# Stepwise mutation of a nanobody against phosphoribosyl-ATP pyrophosphatase

The target is phosphoribosyl-ATP pyrophosphatase.

Target sequence: MSVLEELGATISERRNASPDSSWTARLLASGPEKCAEKFGEEAVEAIIEAVKGDKARLTAEAADVLYHLLVMLASRDVTLEAVLAELERRQSQSGISEKASRATEHPDQEN

Starting nanobody (VHH), numbered sequentially along the chain: QVQLQESGGGLVQPGGSLRLSCAASGLTYKYYDMSWYRQAPGKERELVATTKIDSDVPQYADSVKGRFTISRDNAKNTVSLQMNSLKPEDTAVYYCNLKAFGFQSAVDYWGQGTQVTVSS

The predicted pose of the binder on its target:
Amino acid sequence: MSVLEELGATISERRNASPDSSWTARLLASGPEKCAEKFGEEAVEAIIEAVKGDKARLTAEAADVLYHLLVMLASRDVTLEAVLAELERRQSQSGISEKASRATEHPDQEN
Amino acid sequence: QVQLQESGGGLVQPGGSLRLSCAASGLTYKYYDMSWYRQAPGKERELVATTKIDSDVPQYADSVKGRFTISRDNAKNTVSLQMNSLKPEDTAVYYCNLKAFGFQSAVDYWGQGTQVTVSS
Repeated sequence: MSVLEELGATISERRNASPDSSWTARLLASGPEKCAEKFGEEAVEAIIEAVKGDKARLTAEAADVLYHLLVMLASRDVTLEAVLAELERRQSQSGISEKASRATEHPDQEN
Repeated sequence: QVQLQESGGGLVQPGGSLRLSCAASGLTYKYYDMSWYRQAPGKERELVATTKIDSDVPQYADSVKGRFTISRDNAKNTVSLQMNSLKPEDTAVYYCNLKAFGFQSAVDYWGQGTQVTVSS
């Protein structure tokens, strides 16, 4: 299980915890609008660091972005698993497109 | 690591005013609440006022509403308590509290306390 999957599970466990027990619990208790607001703030911070080219700061801000993304997803009962399944679907679709490109080099076409 | 220093306590006559201040040093947390608690002799420590990092609306114990005002300066990591219309019942040691939030945990930090005495 990846660190990201473990984080997603821990966030889900905090859904009903006291809002004074962690930042996750505070955000989830505040509702999806607040969770989305905080995600947006972290995303802007990461954009700034990416433009500046500071690798260490961008790494830290990217970790904050991933965390707040998972909290925002949890606020609407969207799992990391569902997001990963969607990404996997798109990769398979790209593989189909790549297969179709190879089929153009071979006479049996596929789309 | 995080250290809290209270100031502003003292002796005052009934009806008088005092302003408490608390400065946090060594703070590395992005998200935290700051509060004032008090403990009178022979009584349990009780919440007086709290200000949350994500809210503009402070909360107060019923016994101090309308008389006490909590305020926060995030640039200085400082919280203050303006205490007006003081009563002998307000006599206590006042403690500054900082509840620091990690993503999956929270930690409370406490000051040493400052004595407030309202003598009739």

All structures here are computed models, so every effect on binding is a prediction, not a measurement.

## Step 1. F103->W

The mutation F103->W, in CDR3, is predicted to tighten the binder's hold on the target. The phenylalanine packs against target Y67 and hydrogen bonds to T24 through its backbone. Tryptophan keeps these contacts and also reaches target L7, A63 and D64, suggesting that the larger ring fills more of this helical surface. Binder D54 also gains a backbone hydrogen bond with target K34. This variant becomes the running best.

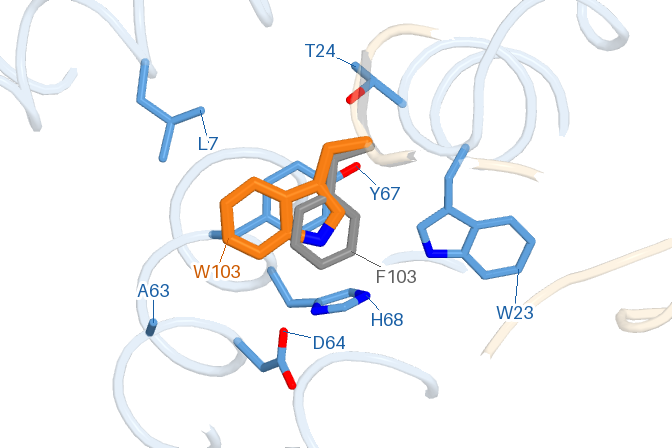
Binder F103->W with target L7, W23, T24, A63, D64, Y67 and H68, showing the old side chain in gray, the new one in orange and target residues in blue. In every panel, a dashed line is a polar contact in that particular model; the text follows the consensus of the predictions, so the two can differ.

## Step 2. K52->L

Against the running best, the K52->L variant roughly ties on predicted affinity. The CDR2 lysine lies near the like charge of target R26, whereas leucine only grazes that arginine. Any relief of repulsion may be small, or offset by binder Q104 losing its packing against target R14. K52 is retained.

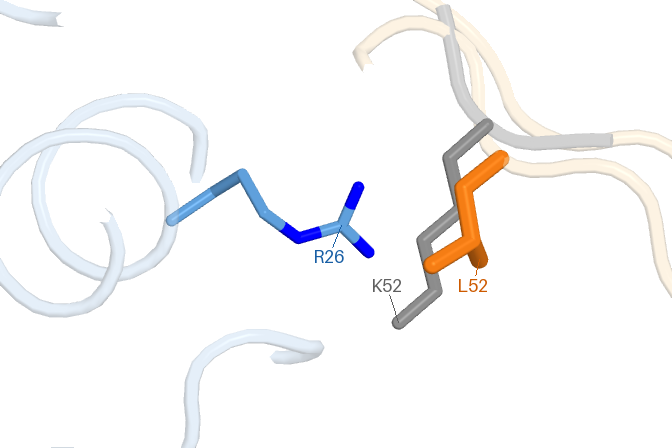
Binder K52->L beside target R26.

## Step 3. K52->G and F101->V

For K52->G with F101->V, the predicted outcome is a large loss of affinity. Glycine makes no lasting target contact. In CDR3, F101 lies across target D20, S22, W23 and R26, but valine reaches only S22 and W23. Binder D54 loses its packing and salt bridge with target R26 while pairing with K38, and binder Y31 leaves target H68. Poorer coverage of R26 is a plausible cause, although the mutations are not separated. Neither is kept.

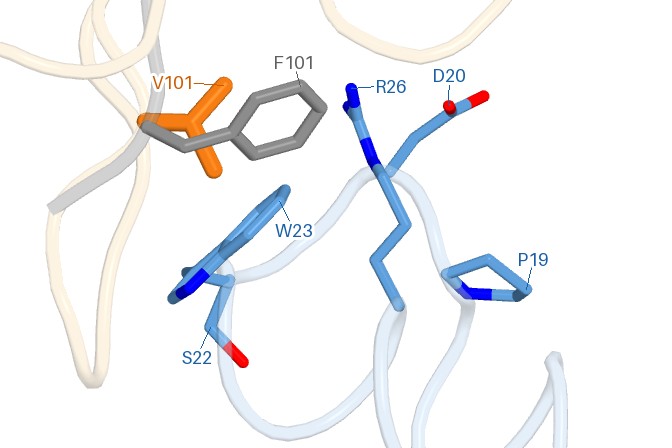
Binder F101->V with target P19, D20, S22, W23 and R26.

## Step 4. Y31->G and G102->E

Under Y31->G and G102->E, the computed affinity moves downward. Y31, in CDR1, packs against target W23 and H68 and hydrogen bonds to E42, all of which glycine gives up. E102 preserves the backbone hydrogen bond with target W23 but adds no contact. Binder D54 also loses contacts with target W23 and K34, and binder Q104 with R14. Either mutation could be responsible, and both are discarded.

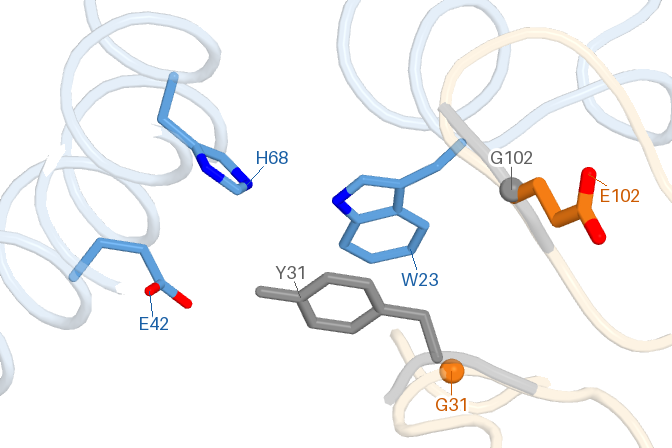
Binder Y31->G and G102->E with target W23, E42 and H68.

## Step 5. D54->T and K99->L

Following D54->T and K99->L, the binder is expected to bind more tightly. In CDR2, D54 forms a salt bridge with target R26 and hydrogen bonds with S30 and K34. Threonine gives these up, keeps the packing against W23 and R26, and adds packing against K34. In CDR3, leucine rests against target D20, as lysine does. Binder Y31 loses target H68, and binder Q104 loses R14.

Uncharged side chains may be cheaper to bury here, but the gain belongs to the pair. Both mutations join W103 in the running best.

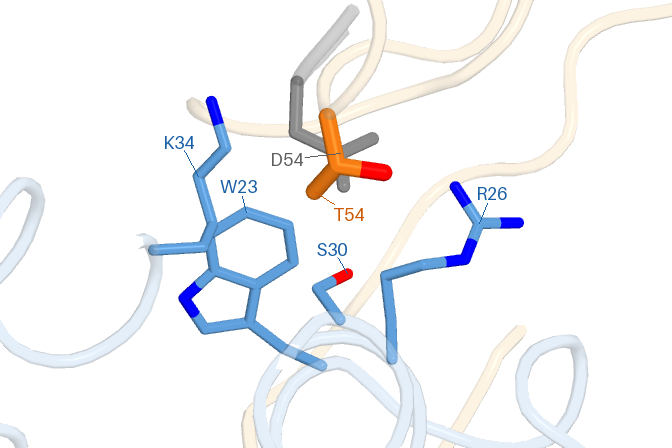
Binder D54->T with target W23, R26, S30 and K34.

## Step 6. D33->E and Q104->R

The predicted effect of D33->E with Q104->R, judged against the running best, is a large reduction in binding. In CDR1, glutamate keeps the salt bridge with target R26 and avoids the nearby negative charge of D20. In CDR3, R104 still packs against target T10 but exchanges a hydrogen bond to T24 for a backbone one with R14. Binder W103 loses its backbone-to-backbone bond with target T24 and its packing against A63 and D64, which may explain the decline. Both mutations are dropped.

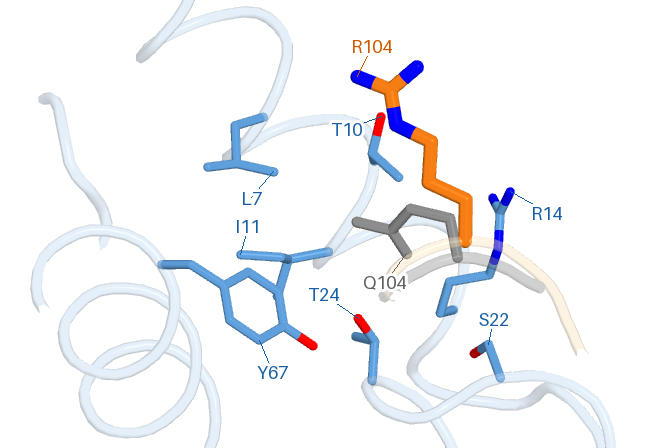
Binder Q104->R with target L7, T10, I11, R14, S22, T24 and Y67.

## Step 7. D33->Q and G102->S

Combining D33->Q with G102->S loosens the modeled hold on the target. Glutamine removes the like charge near target D20 but reduces the salt bridge with R26 to a hydrogen bond. Serine simply maintains the backbone bond with target W23. The lost charge pairing or the added side chain at 102 could each carry a cost. Neither mutation is carried forward.

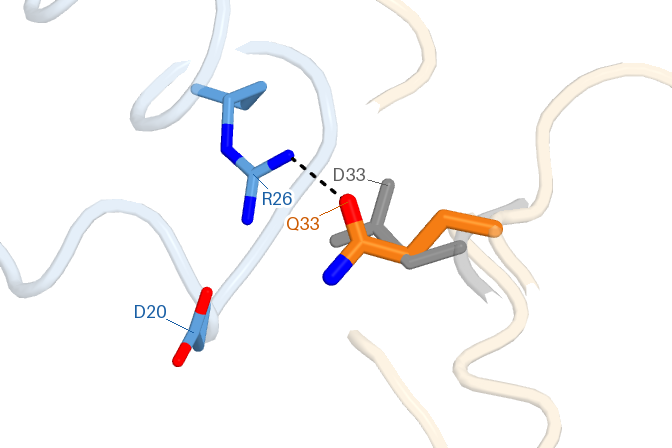
Binder D33->Q with target D20 and R26.

## Step 8. D33->E and S105->P

Against the running best, the variant with D33->E and S105->P loses heavily on predicted affinity. Beforehand, D33 pairs with target R26, and S105, in CDR3, brushes target S21, S22 and W23. The mutant cannot be placed reliably on the target, so its contacts are unknown. Proline restricts the backbone and lacks an amide hydrogen, which could distort CDR3, but this is conjecture. The pair is set aside.

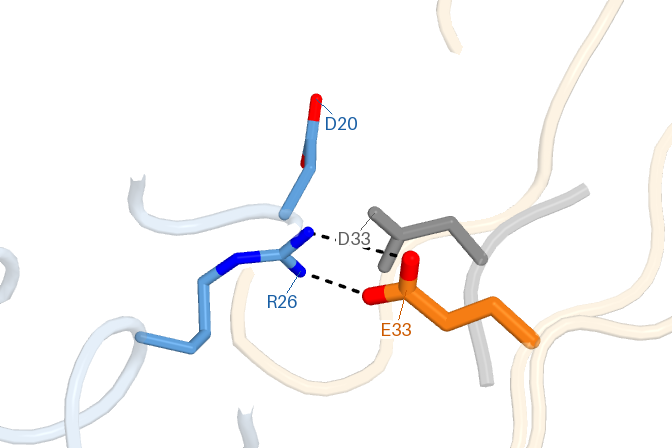
Binder D33->E with target D20 and R26.

## Step 9. W103->Y

For W103->Y, the prediction is a loss of affinity. Tyrosine retains the backbone bonds with target T24 and the packing against Y67, and adds a hydrogen bond to D64. It no longer packs against L7, A63 or D64, and binder T54 loses target K34. The new polar contact apparently does not replace the broader surface of the indole ring, so W103 stays.

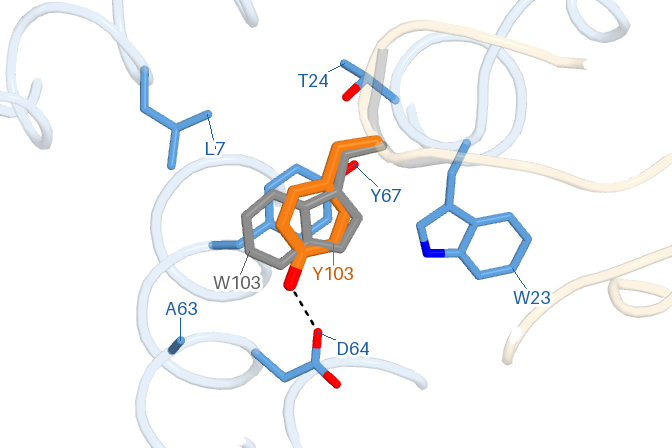
Binder W103->Y with target L7, W23, T24, A63, D64 and Y67.

## Step 10. L99->M and F101->Y

Under L99->M and F101->Y, the expected affinity falls. Methionine does not sustain the leucine's contact with target D20. Tyrosine covers the same target residues as phenylalanine and adds a hydrogen bond to R26. The loss may come from position 99 or from the cost of accommodating a hydroxyl at 101. The running best is unchanged.

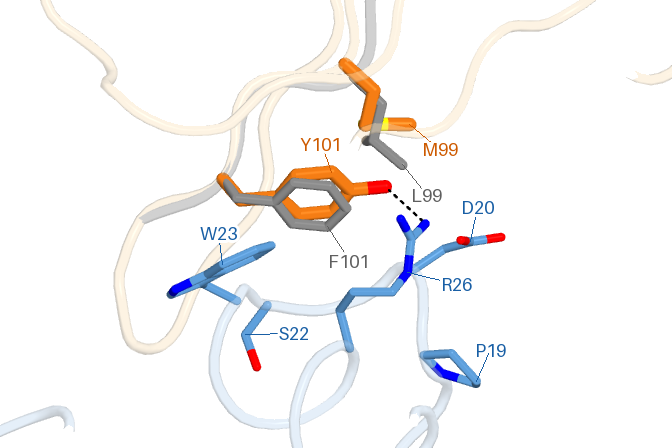
Binder F101->Y and L99->M with target P19, D20, S22, W23 and R26.

## Step 11. D33->E and G102->L

Following D33->E and G102->L, the binder is predicted to bind less tightly. Glutamate, like aspartate, pairs with target R26 while lying near D20, and leucine keeps the backbone bond with target W23. Binder T54 and Q104 even gain hydrogen bonds with target S30 and R14, respectively. The contacts do not explain the loss, and neither mutation is kept.

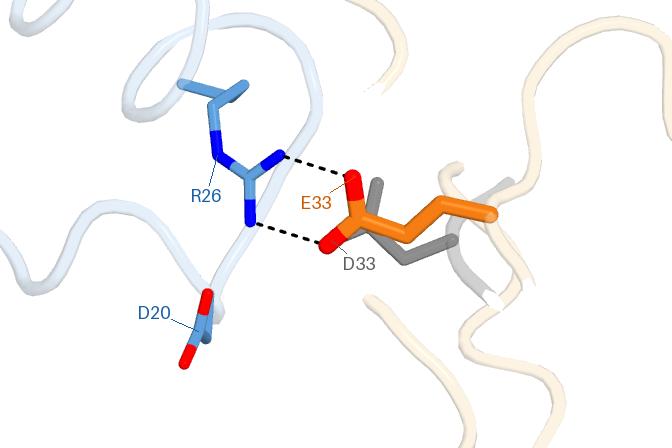
Binder D33->E with target D20 and R26.

## Step 12. W103->F

The computed effect of W103->F is a reduction in binding. The restored phenylalanine keeps the backbone bonds with target T24 and packs against W23 and Y67, but falls short of L7, A63 and D64. Binder Q104 also loses its hydrogen bond to target T24. Together with steps 1 and 9, this suggests that the site rewards the larger ring, and W103 is retained.

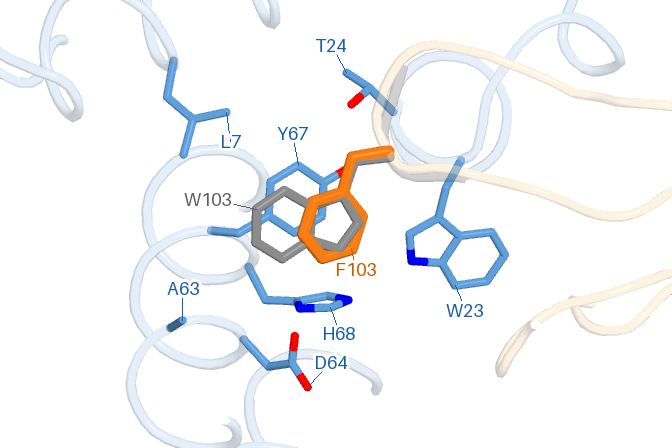
Binder W103->F with target L7, W23, T24, A63, D64, Y67 and H68.

## Step 13. K30->R and I53->V

With K30->R and I53->V, the modeled hold is neither appreciably tighter nor looser. In CDR1, arginine reproduces the lysine's salt bridges with target E42 and E45. In CDR2, valine packs against target W23, as isoleucine does. Preserved charge and packing probably account for the tie, and the running best stands.

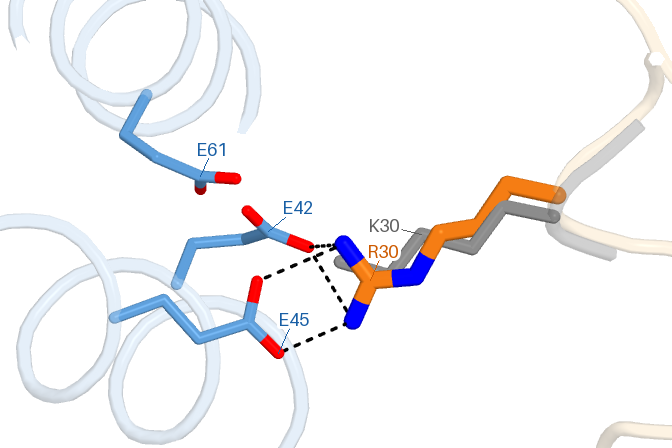
Binder K30->R with target E42, E45 and E61.

## Step 14. I53->T

Against the running best, the I53->T variant is about level in predicted affinity. Threonine, smaller and more polar than isoleucine, still packs against target W23. All the residues tried here are branched at the beta carbon, which may be enough for this contact. I53 remains.

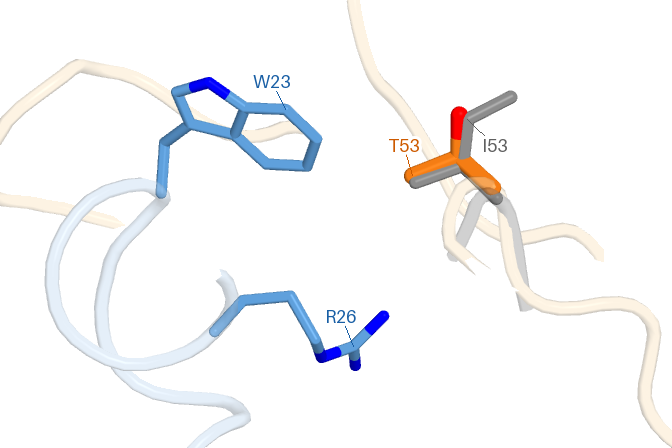
Binder I53->T with target W23 and R26.

## Step 15. Y31->R

For Y31->R, the predicted outcome is essentially no change in affinity. Arginine keeps the packing against target W23 and replaces the hydrogen bond to E42 with salt bridges to E42 and D64. Binder K30 also pairs with target D64. The cost of stripping water from these charges may cancel their attraction. Y31 is retained.

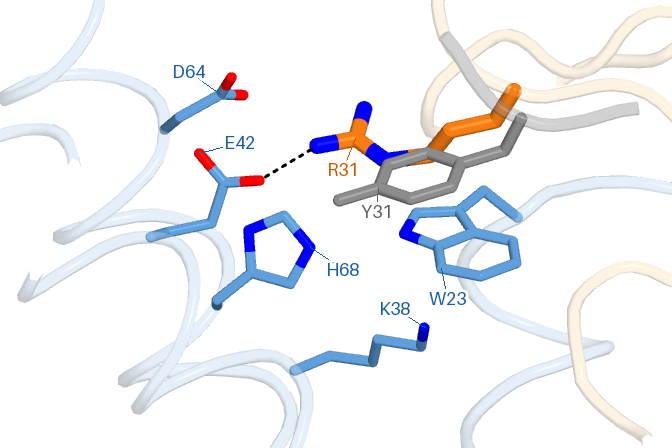
Binder Y31->R with target W23, K38, E42, D64 and H68.

## Step 16. D33->E

Under D33->E alone, the computed affinity moves downward. The salt bridge with target R26 persists and the close approach to D20 disappears, while binder K30 gains target D64 and binder Y31 gains H68. These contacts offer no explanation, though the longer side chain may fit less well. D33 stays.

This mutation could by itself account for step 11. The larger losses in steps 6 and 8 suggest additional costs from Q104->R and S105->P.

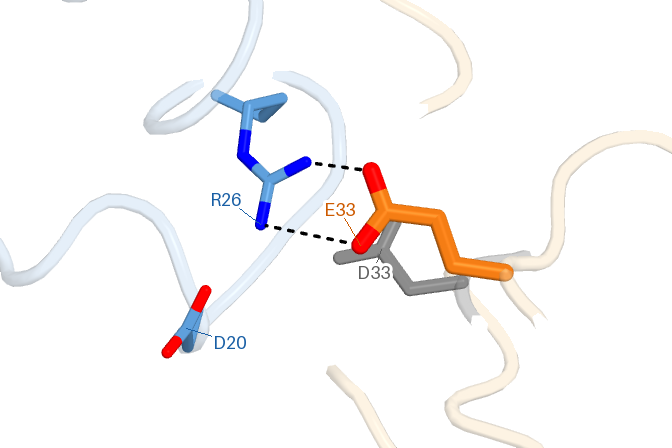
Binder D33->E with target D20 and R26.

## Step 17. S105->T

Following S105->T, the binder is expected to bind about as tightly as the running best. Like serine, threonine makes only glancing contact with target S21, S22 and W23, so its extra methyl group probably finds little to pack against. The mutation is not adopted.

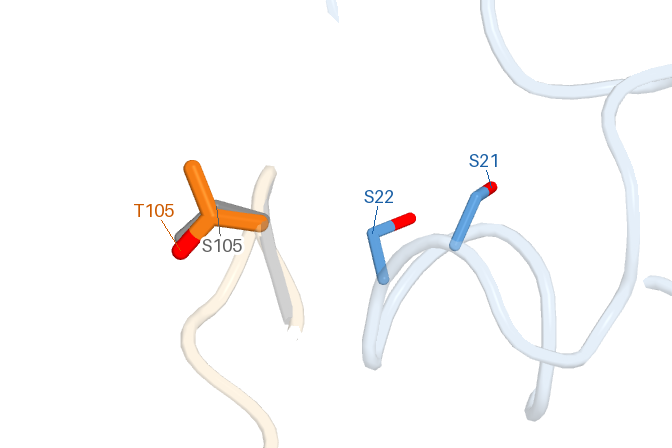
Binder S105->T with target S21 and S22.

## Step 18. L99->F and F101->W

The predicted effect of L99->F with F101->W is a large reduction in binding. F99 still packs against target D20, and W101 adds target P19 to the phenylalanine's contacts. Binder T54 loses target K34, while binder K30 gains salt bridges with target E61 and D64. Enlarging both side chains may crowd the target loop and shift the binder, although the contacts do not establish this. Both mutations are discarded.

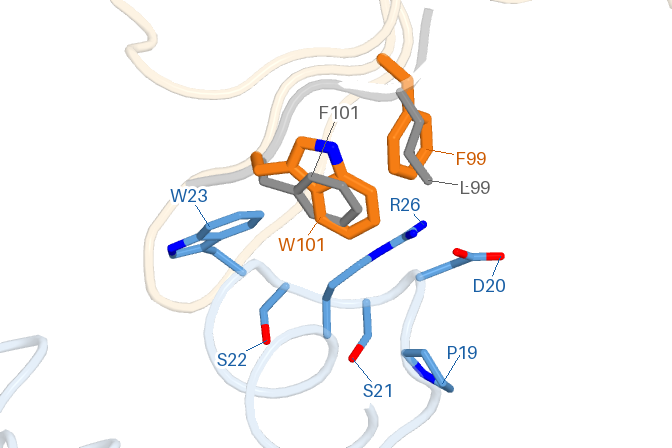
Binder F101->W and L99->F with target P19, D20, S21, S22, W23 and R26.

## The final design and what the target favors

The best design overall comes from step 5 and carries D54->T, K99->L and F103->W. Its interface is modeled with confidence, and its predicted binding is far stronger than that of the starting nanobody.

Final sequence: QVQLQESGGGLVQPGGSLRLSCAASGLTYKYYDMSWYRQAPGKERELVATTKITSDVPQYADSVKGRFTISRDNAKNTVSLQMNSLKPEDTAVYYCNLLAFGWQSAVDYWGQGTQVTVSS

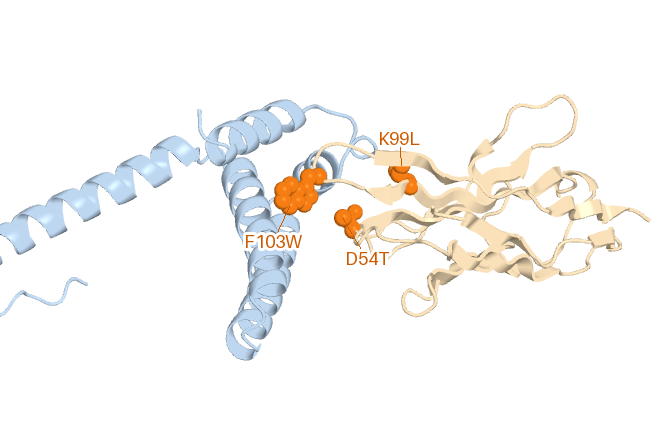
The final complex, with the target in pale blue, the binder in pale orange and the side chains that differ from the start as orange spheres.

The predictions favor a CDR3 that follows the target's P19 to S22 loop and the helix after it, with binder G102, W103 and A106 making backbone hydrogen bonds to target W23, T24 and S21. The clearest preference is for tryptophan at binder position 103, which spans target L7, A63, D64 and Y67 and outperforms phenylalanine and tyrosine.

Around target D20, W23 and R26, the models favor a short acidic residue at binder position 33 and, as a pair, uncharged T54 and L99. F101, G102 and Q104 are best left in place, although their replacements are only tested alongside other mutations. Toward target E42 and E45, either lysine or arginine serves at binder position 30, and either tyrosine or arginine at 31. Binder positions 52, 53 and 105 tolerate modest substitutions without predicted gain.

The predictions disfavor glutamate at binder position 33 and smaller rings at 103. Less directly, they argue against arginine at 104, proline at 105, enlarging 99 and 101 together, and shrinking 52 and 101 together. Extra salt bridges from binder K30 to target E61 or D64 recur in variants predicted to bind more weakly, so added charge pairs alone are a poor guide to improvement on this target.